Client: My target is the endoribonuclease Nob1 from Methanomicrobiales. What is the site like?

Consultant: It spans strands and loops, mixing hydrophobic and charged side chains. All structures and binding effects here are inferred by computation rather than measured.

Client: The target sequence is: MRLVLDSSAFFAGVSLEGSLFGGELCTTPSVVSELRDLSSKARFDLLCERGLRVIDPETESVRQVREVAVAMGEGSSLSTTDCEVLALALQCEAAVLSDDYALQNVGRSLHLRIIPLHQKGGRNIRWKFRCSGCGRYYGGPGECKVCGALIQRRLK

The starting minibinder is: SEEEMFELYKEFYRFEINFKKNILEFILMNLDLSDEQEDLIIEMYDMVEEFEDYLNSSDDLEELKERFEELKERFEEYKERLKELQ

Computed backbone of the complex, before any changes:
Amino acid sequence: MRLVLDSSAFFAGVSLEGSLFGGELCTTPSVVSELRDLSSKARFDLLCERGLRVIDPETESVRQVREVAVAMGEGSSLSTTDCEVLALALQCEAAVLSDDYALQNVGRSLHLRIIPLHQKGGRNIRWKFRCSGCGRYYGGPGECKVCGALIQRRLK
Amino acid sequence: SEEEMFELYKEFYRFEINFKKNILEFILMNLDLSDEQEDLIIEMYDMVEEFEDYLNSSDDLEELKERFEELKERFEEYKERLKELQ
Repeated sequence: MRLVLDSSAFFAGVSLEGSLFGGELCTTPSVVSELRDLSSKARFDLLCERGLRVIDPETESVRQVREVAVAMGEGSSLSTTDCEVLALALQCEAAVLSDDYALQNVGRSLHLRIIPLHQKGGRNIRWKFRCSGCGRYYGGPGECKVCGALIQRRLK
Repeated sequence: SEEEMFELYKEFYRFEINFKKNILEFILMNLDLSDEQEDLIIEMYDMVEEFEDYLNSSDDLEELKERFEELKERFEEYKERLKELQ
């Protein structure tokens, strides 16, 4: 699965590795051209050594994103760089890493998955609680009433 | 001052753990994981929450630094295990 990085991923100094996604990191030439300071450039170089790809989005994808942004009233809020980030994500069916609100709003309208960097994410995890010994499900943590093993939180 | 330095480190660690939690939550909620992959991701999430609890109560910068380095080392170990499951 691919993750598309906007400029903020490089400015914030966040350590990223594609291994968590089982896939690759991507960005656009316009994002790269915005990296002006030495530390952002160093992070870009390091990520390229680890497989970051720079991919120019297709003109049709860019046009699609711009049309949706205008329809939502975000046409002036969404920069050309952010528009190209979303376009790349759309054509690649990738998630997008960004704290930019306009990018996030338009991306969600395009049914793209958005990961914030430093914003507290939506903590809508609905934990299930499953016995580690027998697999029975419960309403919360504790000890299994049947086998006595620890009840642990799970997503599935 | 030492107090200002301590607060800067705590702010940095909060940024780091928020990002780690955001990534792990995304993986849990949006990817189709095997039971073994889910176990590893939840263990990583537990590690971040344990560090966050320590961060919120800490008054010792050097111990805080040590615990963060331990978290990073364990994260790299788990990333390698996840890579092998792909």

Would you keep or drop a binder with Leu82 to Ile and Gln86 to Leu?

Consultant: Either way; predicted binding hardly shifts, so the start remains the current lead. Position 82 still only grazes target Leu20, and Leu86 gives up a hydrogen bond to the backbone of target Ser19.

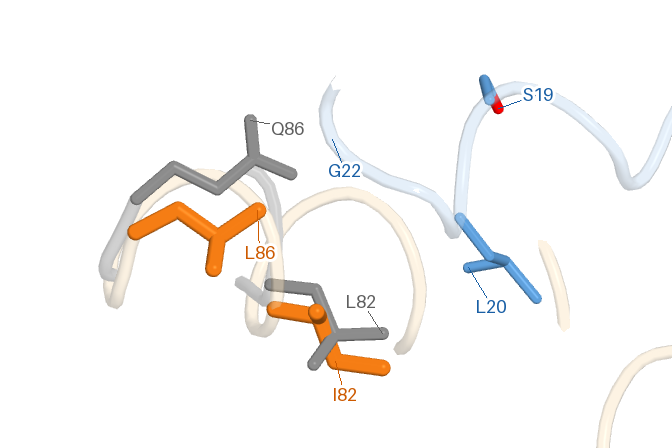
Leu82 to Ile and Gln86 to Leu near target Ser19 and Leu20, with old side chains gray, new ones orange and target residues blue. In every panel, a dashed line is a polar contact in that particular model; the discussion ignores those that don't recur across predictions.

Client: How do Asn22 to His, Leu31 to Lys, Asp35 to Tyr and Asp39 to Arg affect recognition?

Consultant: Predicted recognition suffers, and no reliable arrangement emerges. Asn22 normally hydrogen-bonds to a target loop, Leu31 touches target Met1, and both aspartates pair with target Arg154. Disturbing any of these could be responsible.

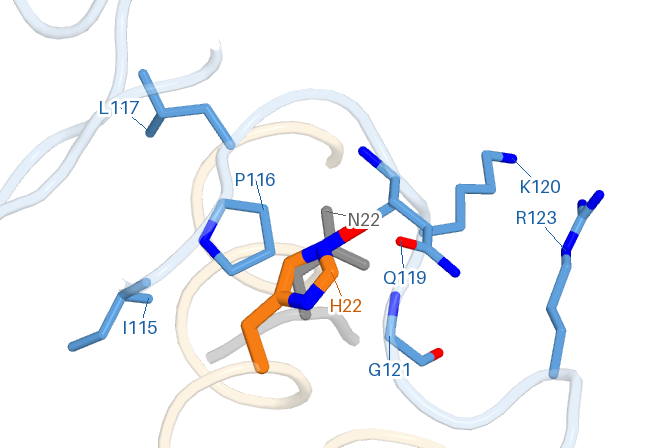
Asn22 to His beside target Pro116, Leu117, Gln119 and Gly121.

Client: What happens with Phe15 to His and Asn30 to Asp?

Consultant: Predicted binding goes up, making this the current lead. His15 preserves the contact with target His118, while Asp30 forms salt bridges with target Arg113 and Arg123. Charge pairing plausibly helps, though this step isolates neither replacement.

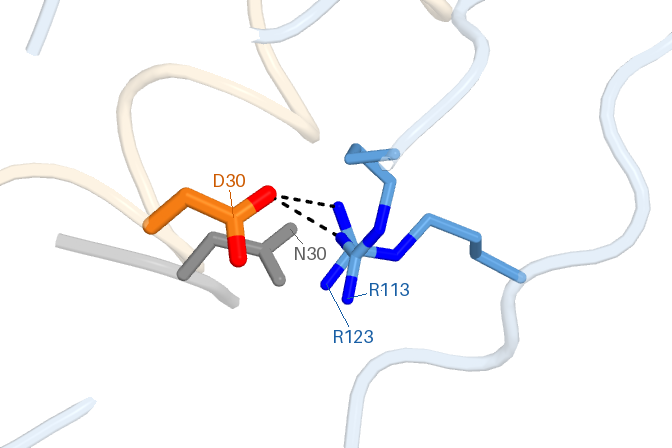
Asn30 to Asp with target Arg113 and Arg123.

Client: Do Phe26 to Tyr, Met29 to Glu, Glu43 to Gln and Glu69 to Gln make it stick better?

Consultant: No, modelled binding worsens. Tyr26 keeps the old ring's partners, Glu29 adds a salt bridge to target Arg123, and positions 43 and 69 stay off the target. These contacts don't explain the decline.

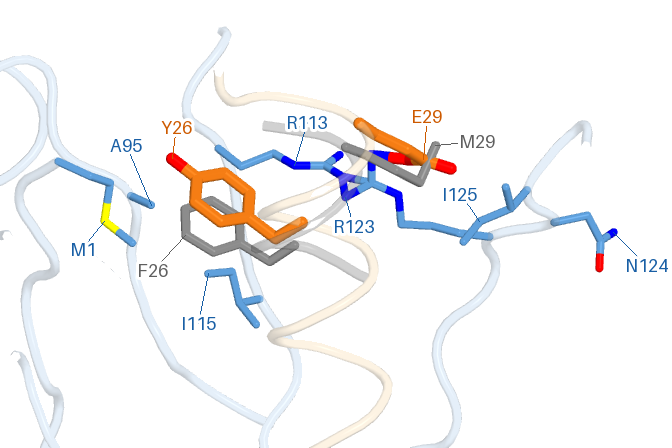
Phe26 to Tyr and Met29 to Glu near target Met1, Ile115 and Arg123.

Client: Which direction does binding move with Lys79 to Arg?

Consultant: It is predicted to stay flat, so Lys79 remains. Arginine turns a glancing contact with target Glu17 into a salt bridge, without evident benefit.

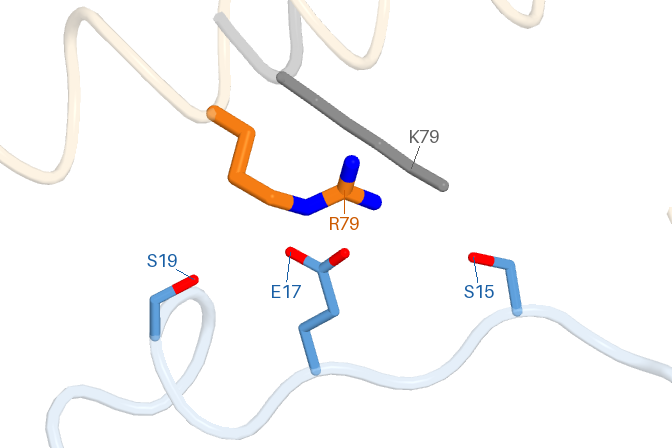
Lys79 to Arg near target Ser15 and Glu17.

Client: How does Asp46 to Glu with Tyr78 to Lys stack up against the current lead?

Consultant: Roughly level in predicted binding, and neither is adopted. Either acid at 46 reaches target Arg153, while neither residue at 78 engages the target.

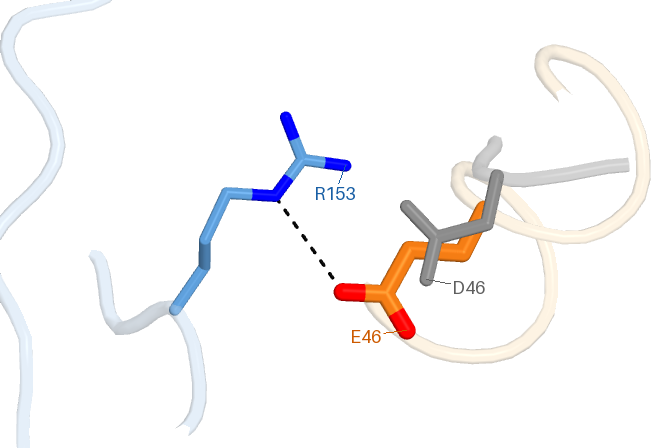
Asp46 to Glu beside target Arg153.

Client: Would you keep or drop Asn18 to Phe, Leu31 to Phe, Asp32 to Lys and Asp39 to Arg?

Consultant: Drop them; computed binding suffers. Phe18 rests against target His118 but cannot make asparagine's hydrogen bond to its backbone. Arg39 reaches the backbone of target Arg153 but forfeits the salt bridge to target Arg154, and binder Asn22 loses bonds too. Positions 31 and 32 remain peripheral, so the lost polar contacts may be the cost.

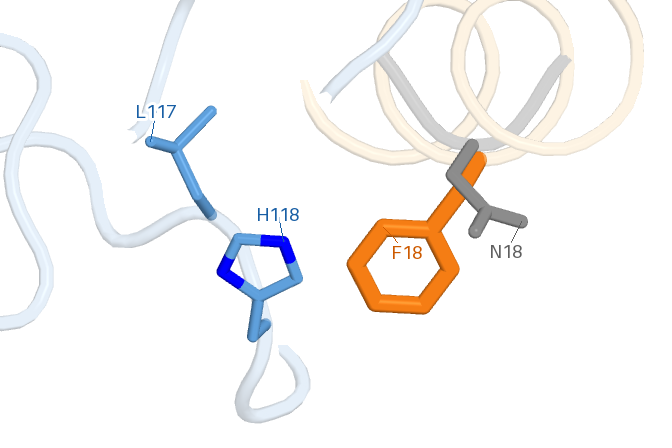
Asn18 to Phe near target Leu117 and His118, with the old binder laid onto the new pose.

Client: Could you help me understand the effect of Phe26 to Leu?

Consultant: Recognition is predicted to suffer. Leucine retains target Met1 and Ile115 but loses target Ala95 and Arg113, suggesting that this patch needs the reach of an aromatic ring.

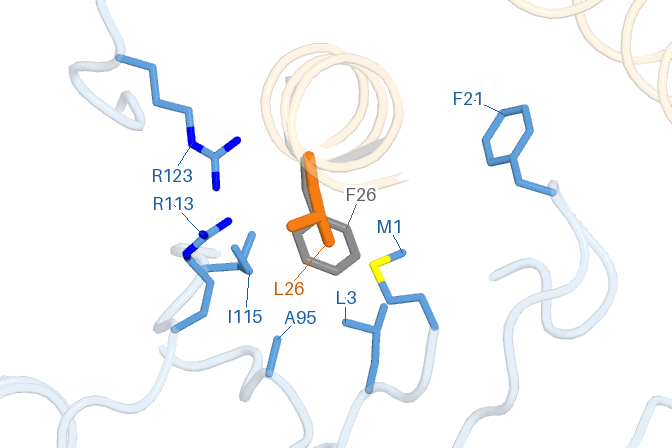
Phe26 to Leu among target Met1, Ala95, Arg113 and Ile115.

Client: What happens with Phe26 to Trp, Met29 to Gln, Asp46 to Glu and Gln86 to Met?

Consultant: Binding is expected to stay put, and the current lead stands. Trp26 covers the same patch except target Arg113, positions 29 and 46 keep their partners, and Met86 gains target Phe21. Gains and losses may cancel.

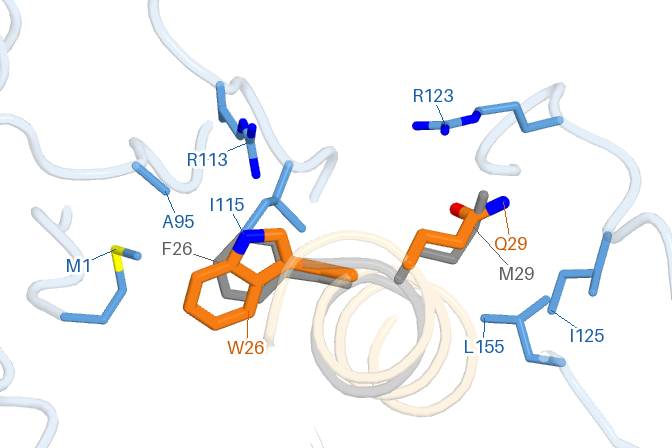
Phe26 to Trp and Met29 to Gln near target Ala95, Ile115 and Arg123.

Client: Do Ile17 to Val, Lys21 to Leu, Met29 to Glu and Leu82 to Tyr make it stick better?

Consultant: Yes, predicted binding improves, and all are carried forward. Leu21 now lies against target Arg123, which Val17 just brushes. Position 29 leaves that arginine for a salt bridge with target Arg113, and Tyr82 reaches target Leu20. Removing a positive charge and adding an acid probably suits these arginines, but Glu29 also features in an earlier losing step.

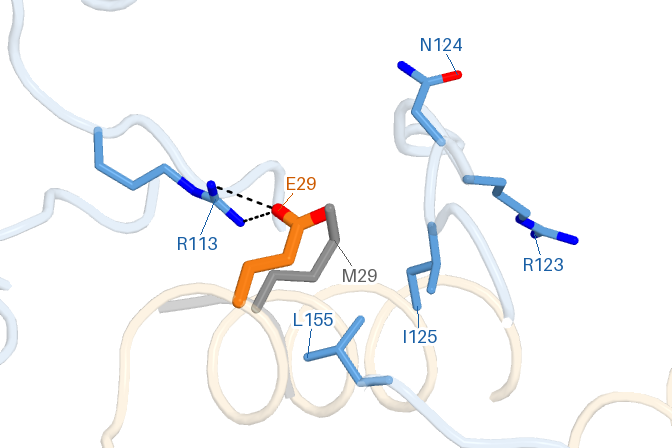
Met29 to Glu with target Arg113 and Arg123.

Client: Which way does binding move with Glu25 to Lys, Glu29 to Arg, Lys79 to Glu and Gln86 to Leu?

Consultant: Downward, in the prediction. The charge reversals at 29 and 79 remove salt bridges to target Arg113 and Glu17, a plausible cause. Lys25 finds different backbone partners, while Leu86 loses the bond to target Ser19.

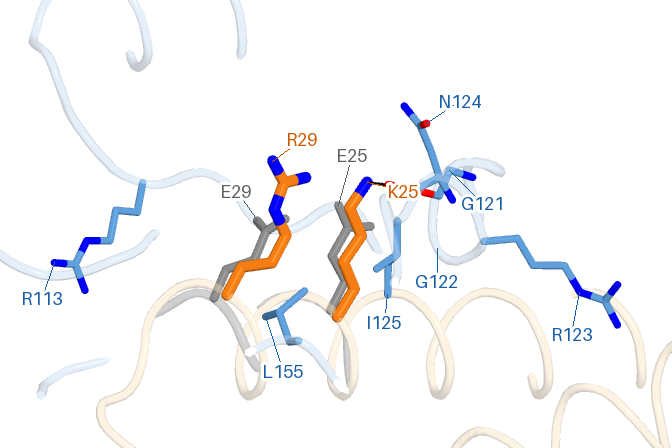
Glu25 to Lys and Glu29 to Arg near target Arg113, Arg123 and Ile125.

Client: How does Asn18 to Asp with Asn22 to Tyr compare with the current lead?

Consultant: Far behind on predicted binding, with no trustworthy pose. Both asparagines hydrogen-bond to the backbone of the target loop from Pro116 to Gly121. Aspartate lacks their donor group, and tyrosine may be too bulky. Both steps replacing Asn22 unsettle the pose, though neither changes it alone.

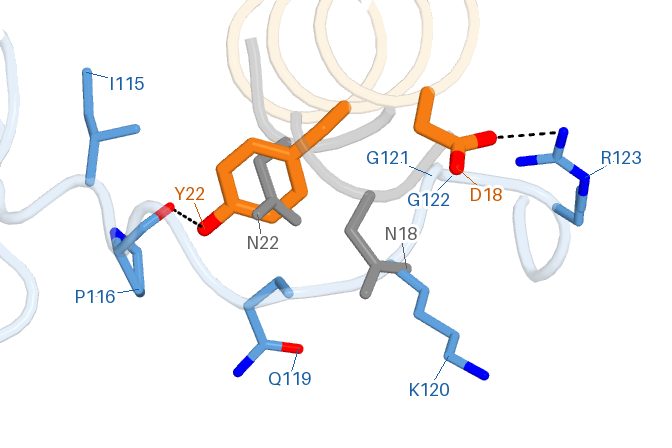
Asn18 to Asp and Asn22 to Tyr near target Pro116, Gln119 and Gly121.

Client: Would you keep or drop Ile23 to Val, Glu25 to Trp, Glu38 to Leu and Ile42 to Asp?

Consultant: Drop them; predicted binding falls sharply, and the binder's placement becomes uncertain. In the current lead, Ile23 touches target Phe21, Glu25 bonds to target Arg123's backbone, Glu38 pairs with target Arg154, and Ile42 lies against target Trp127. Removing a paired acid while putting charge into a packing position could be especially disruptive.

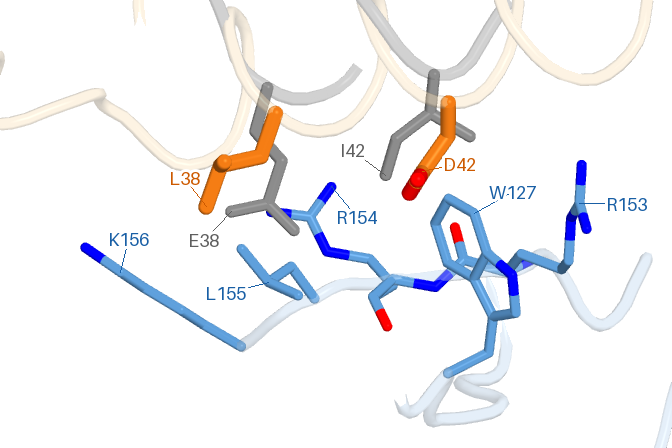
Glu38 to Leu and Ile42 to Asp near target Trp127 and Arg154, with the variant laid onto the earlier pose.

Client: What do Leu31 to Tyr, Asp39 to Thr, Asp46 to Ser and Glu52 to Leu do to recognition?

Consultant: Modelled recognition looks essentially the same, so none is retained. Position 31 trades target Arg2 and Phe21 for target Met1. Thr39 and Ser46 replace salt bridges to target Arg154 and Arg153 with hydrogen bonds, which may suffice, while Leu52 loses target Arg123.

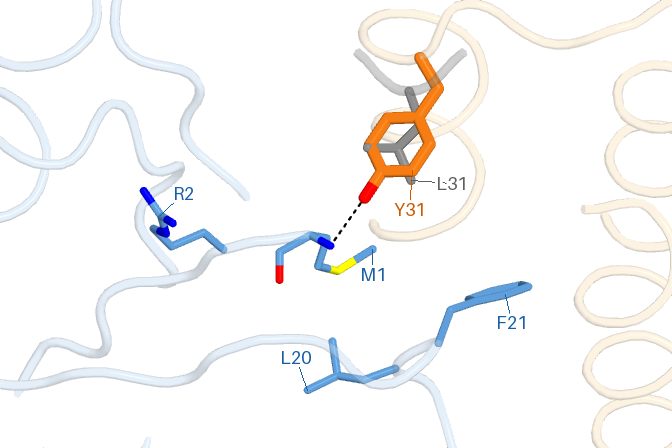
Leu31 to Tyr near target Met1, Arg2 and Phe21.

Client: What happens with Phe26 to Tyr alone?

Consultant: Predicted binding rises, and this becomes the current lead. The ring keeps target Ala95, Arg113 and Ile115, and exchanges target Phe21 for target Met1 and Leu3, perhaps fitting the patch better. Its earlier losing step may reflect the accompanying replacements or the different background.

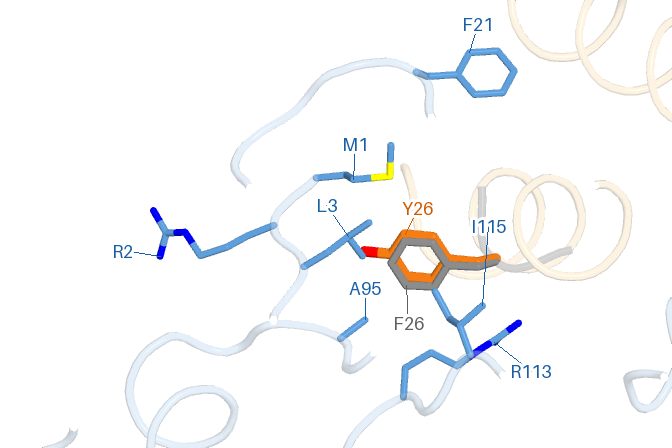
Phe26 to Tyr among target Met1, Leu3, Ala95 and Ile115.

Client: In your view, do Ile41 to Met, Met44 to Ser, Lys65 to Leu and Lys79 to Arg make it stick better?

Consultant: Yes, computed binding improves, and all join the current lead. Arg79 keeps lysine's backbone bonds and spreads along the target loop from Gly18 to Phe21. Met41 maintains contact with target Phe21, Ser44 largely withdraws from it, and position 65 stays clear. Arg79 may contribute, but on its own it is neutral in an earlier background.

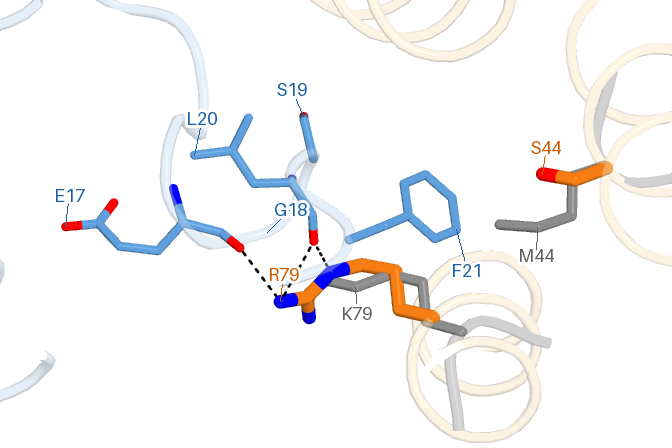
Lys79 to Arg and Met44 to Ser beside target Glu17 through Phe21.

Client: Which direction does binding move with Leu21 to Tyr?

Consultant: Downward, as modelled. Tyrosine loses leucine's contact with target Arg123, and binder Asn18 and Glu25 lose their hydrogen bonds to that residue. The larger ring may disturb this cluster.

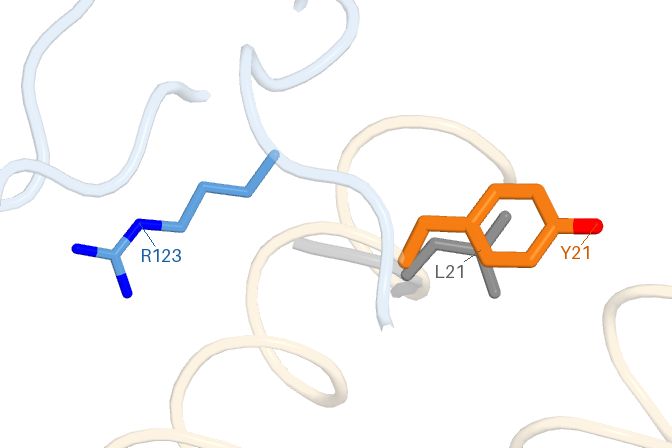
Leu21 to Tyr beside target Arg123.

Client: Which design is best overall?

Consultant: The one from the step adding Met41, Ser44, Leu65 and Arg79. It is predicted to bind far better than the start, with a confidently modelled interface: SEEEMFELYKEFYRHEVNFKLNILEYILEDLDLSDEQEDLMIESYDMVEEFEDYLNSSDDLEELLERFEELKERFEEYRERYKELQ

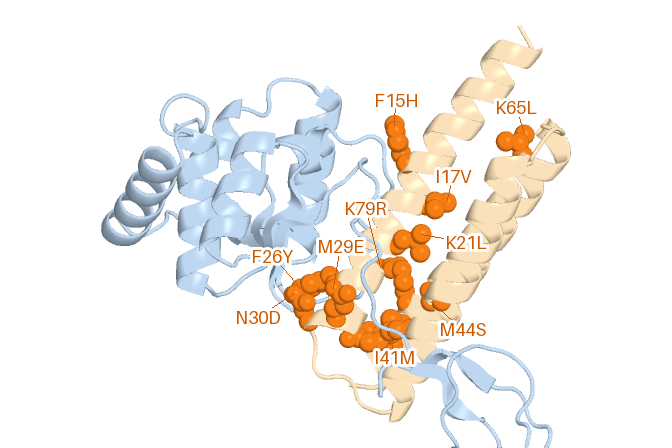
The final complex, with the target pale blue, the binder pale orange and changed side chains as orange spheres.

Client: So what does this target want from a binder?

Consultant: On the first helix, the predictions favor asparagines at 18 and 22 for the target's loop backbone, hydrophobic Phe19 and Ile23, leucine at 21, and an aromatic at 26, preferably tyrosine. Glu25 bonds to target backbone, and acids at 29 and 30 complement target Arg113.

On the second helix, they favor Glu38 against target Arg154, hydrophobic Ile42 against target Trp127, and acids or small hydrogen-bonding residues at 39 and 46. On the third, Arg79 and Tyr82 cover the loop around target Phe21. Many of these preferences rest on grouped replacements or contacts alone.

The predictions argue against leucine at 26 and tyrosine at 21 and, less certainly, against rings at 18 or 22, positive charge at 29 or 39, and an acid at 42.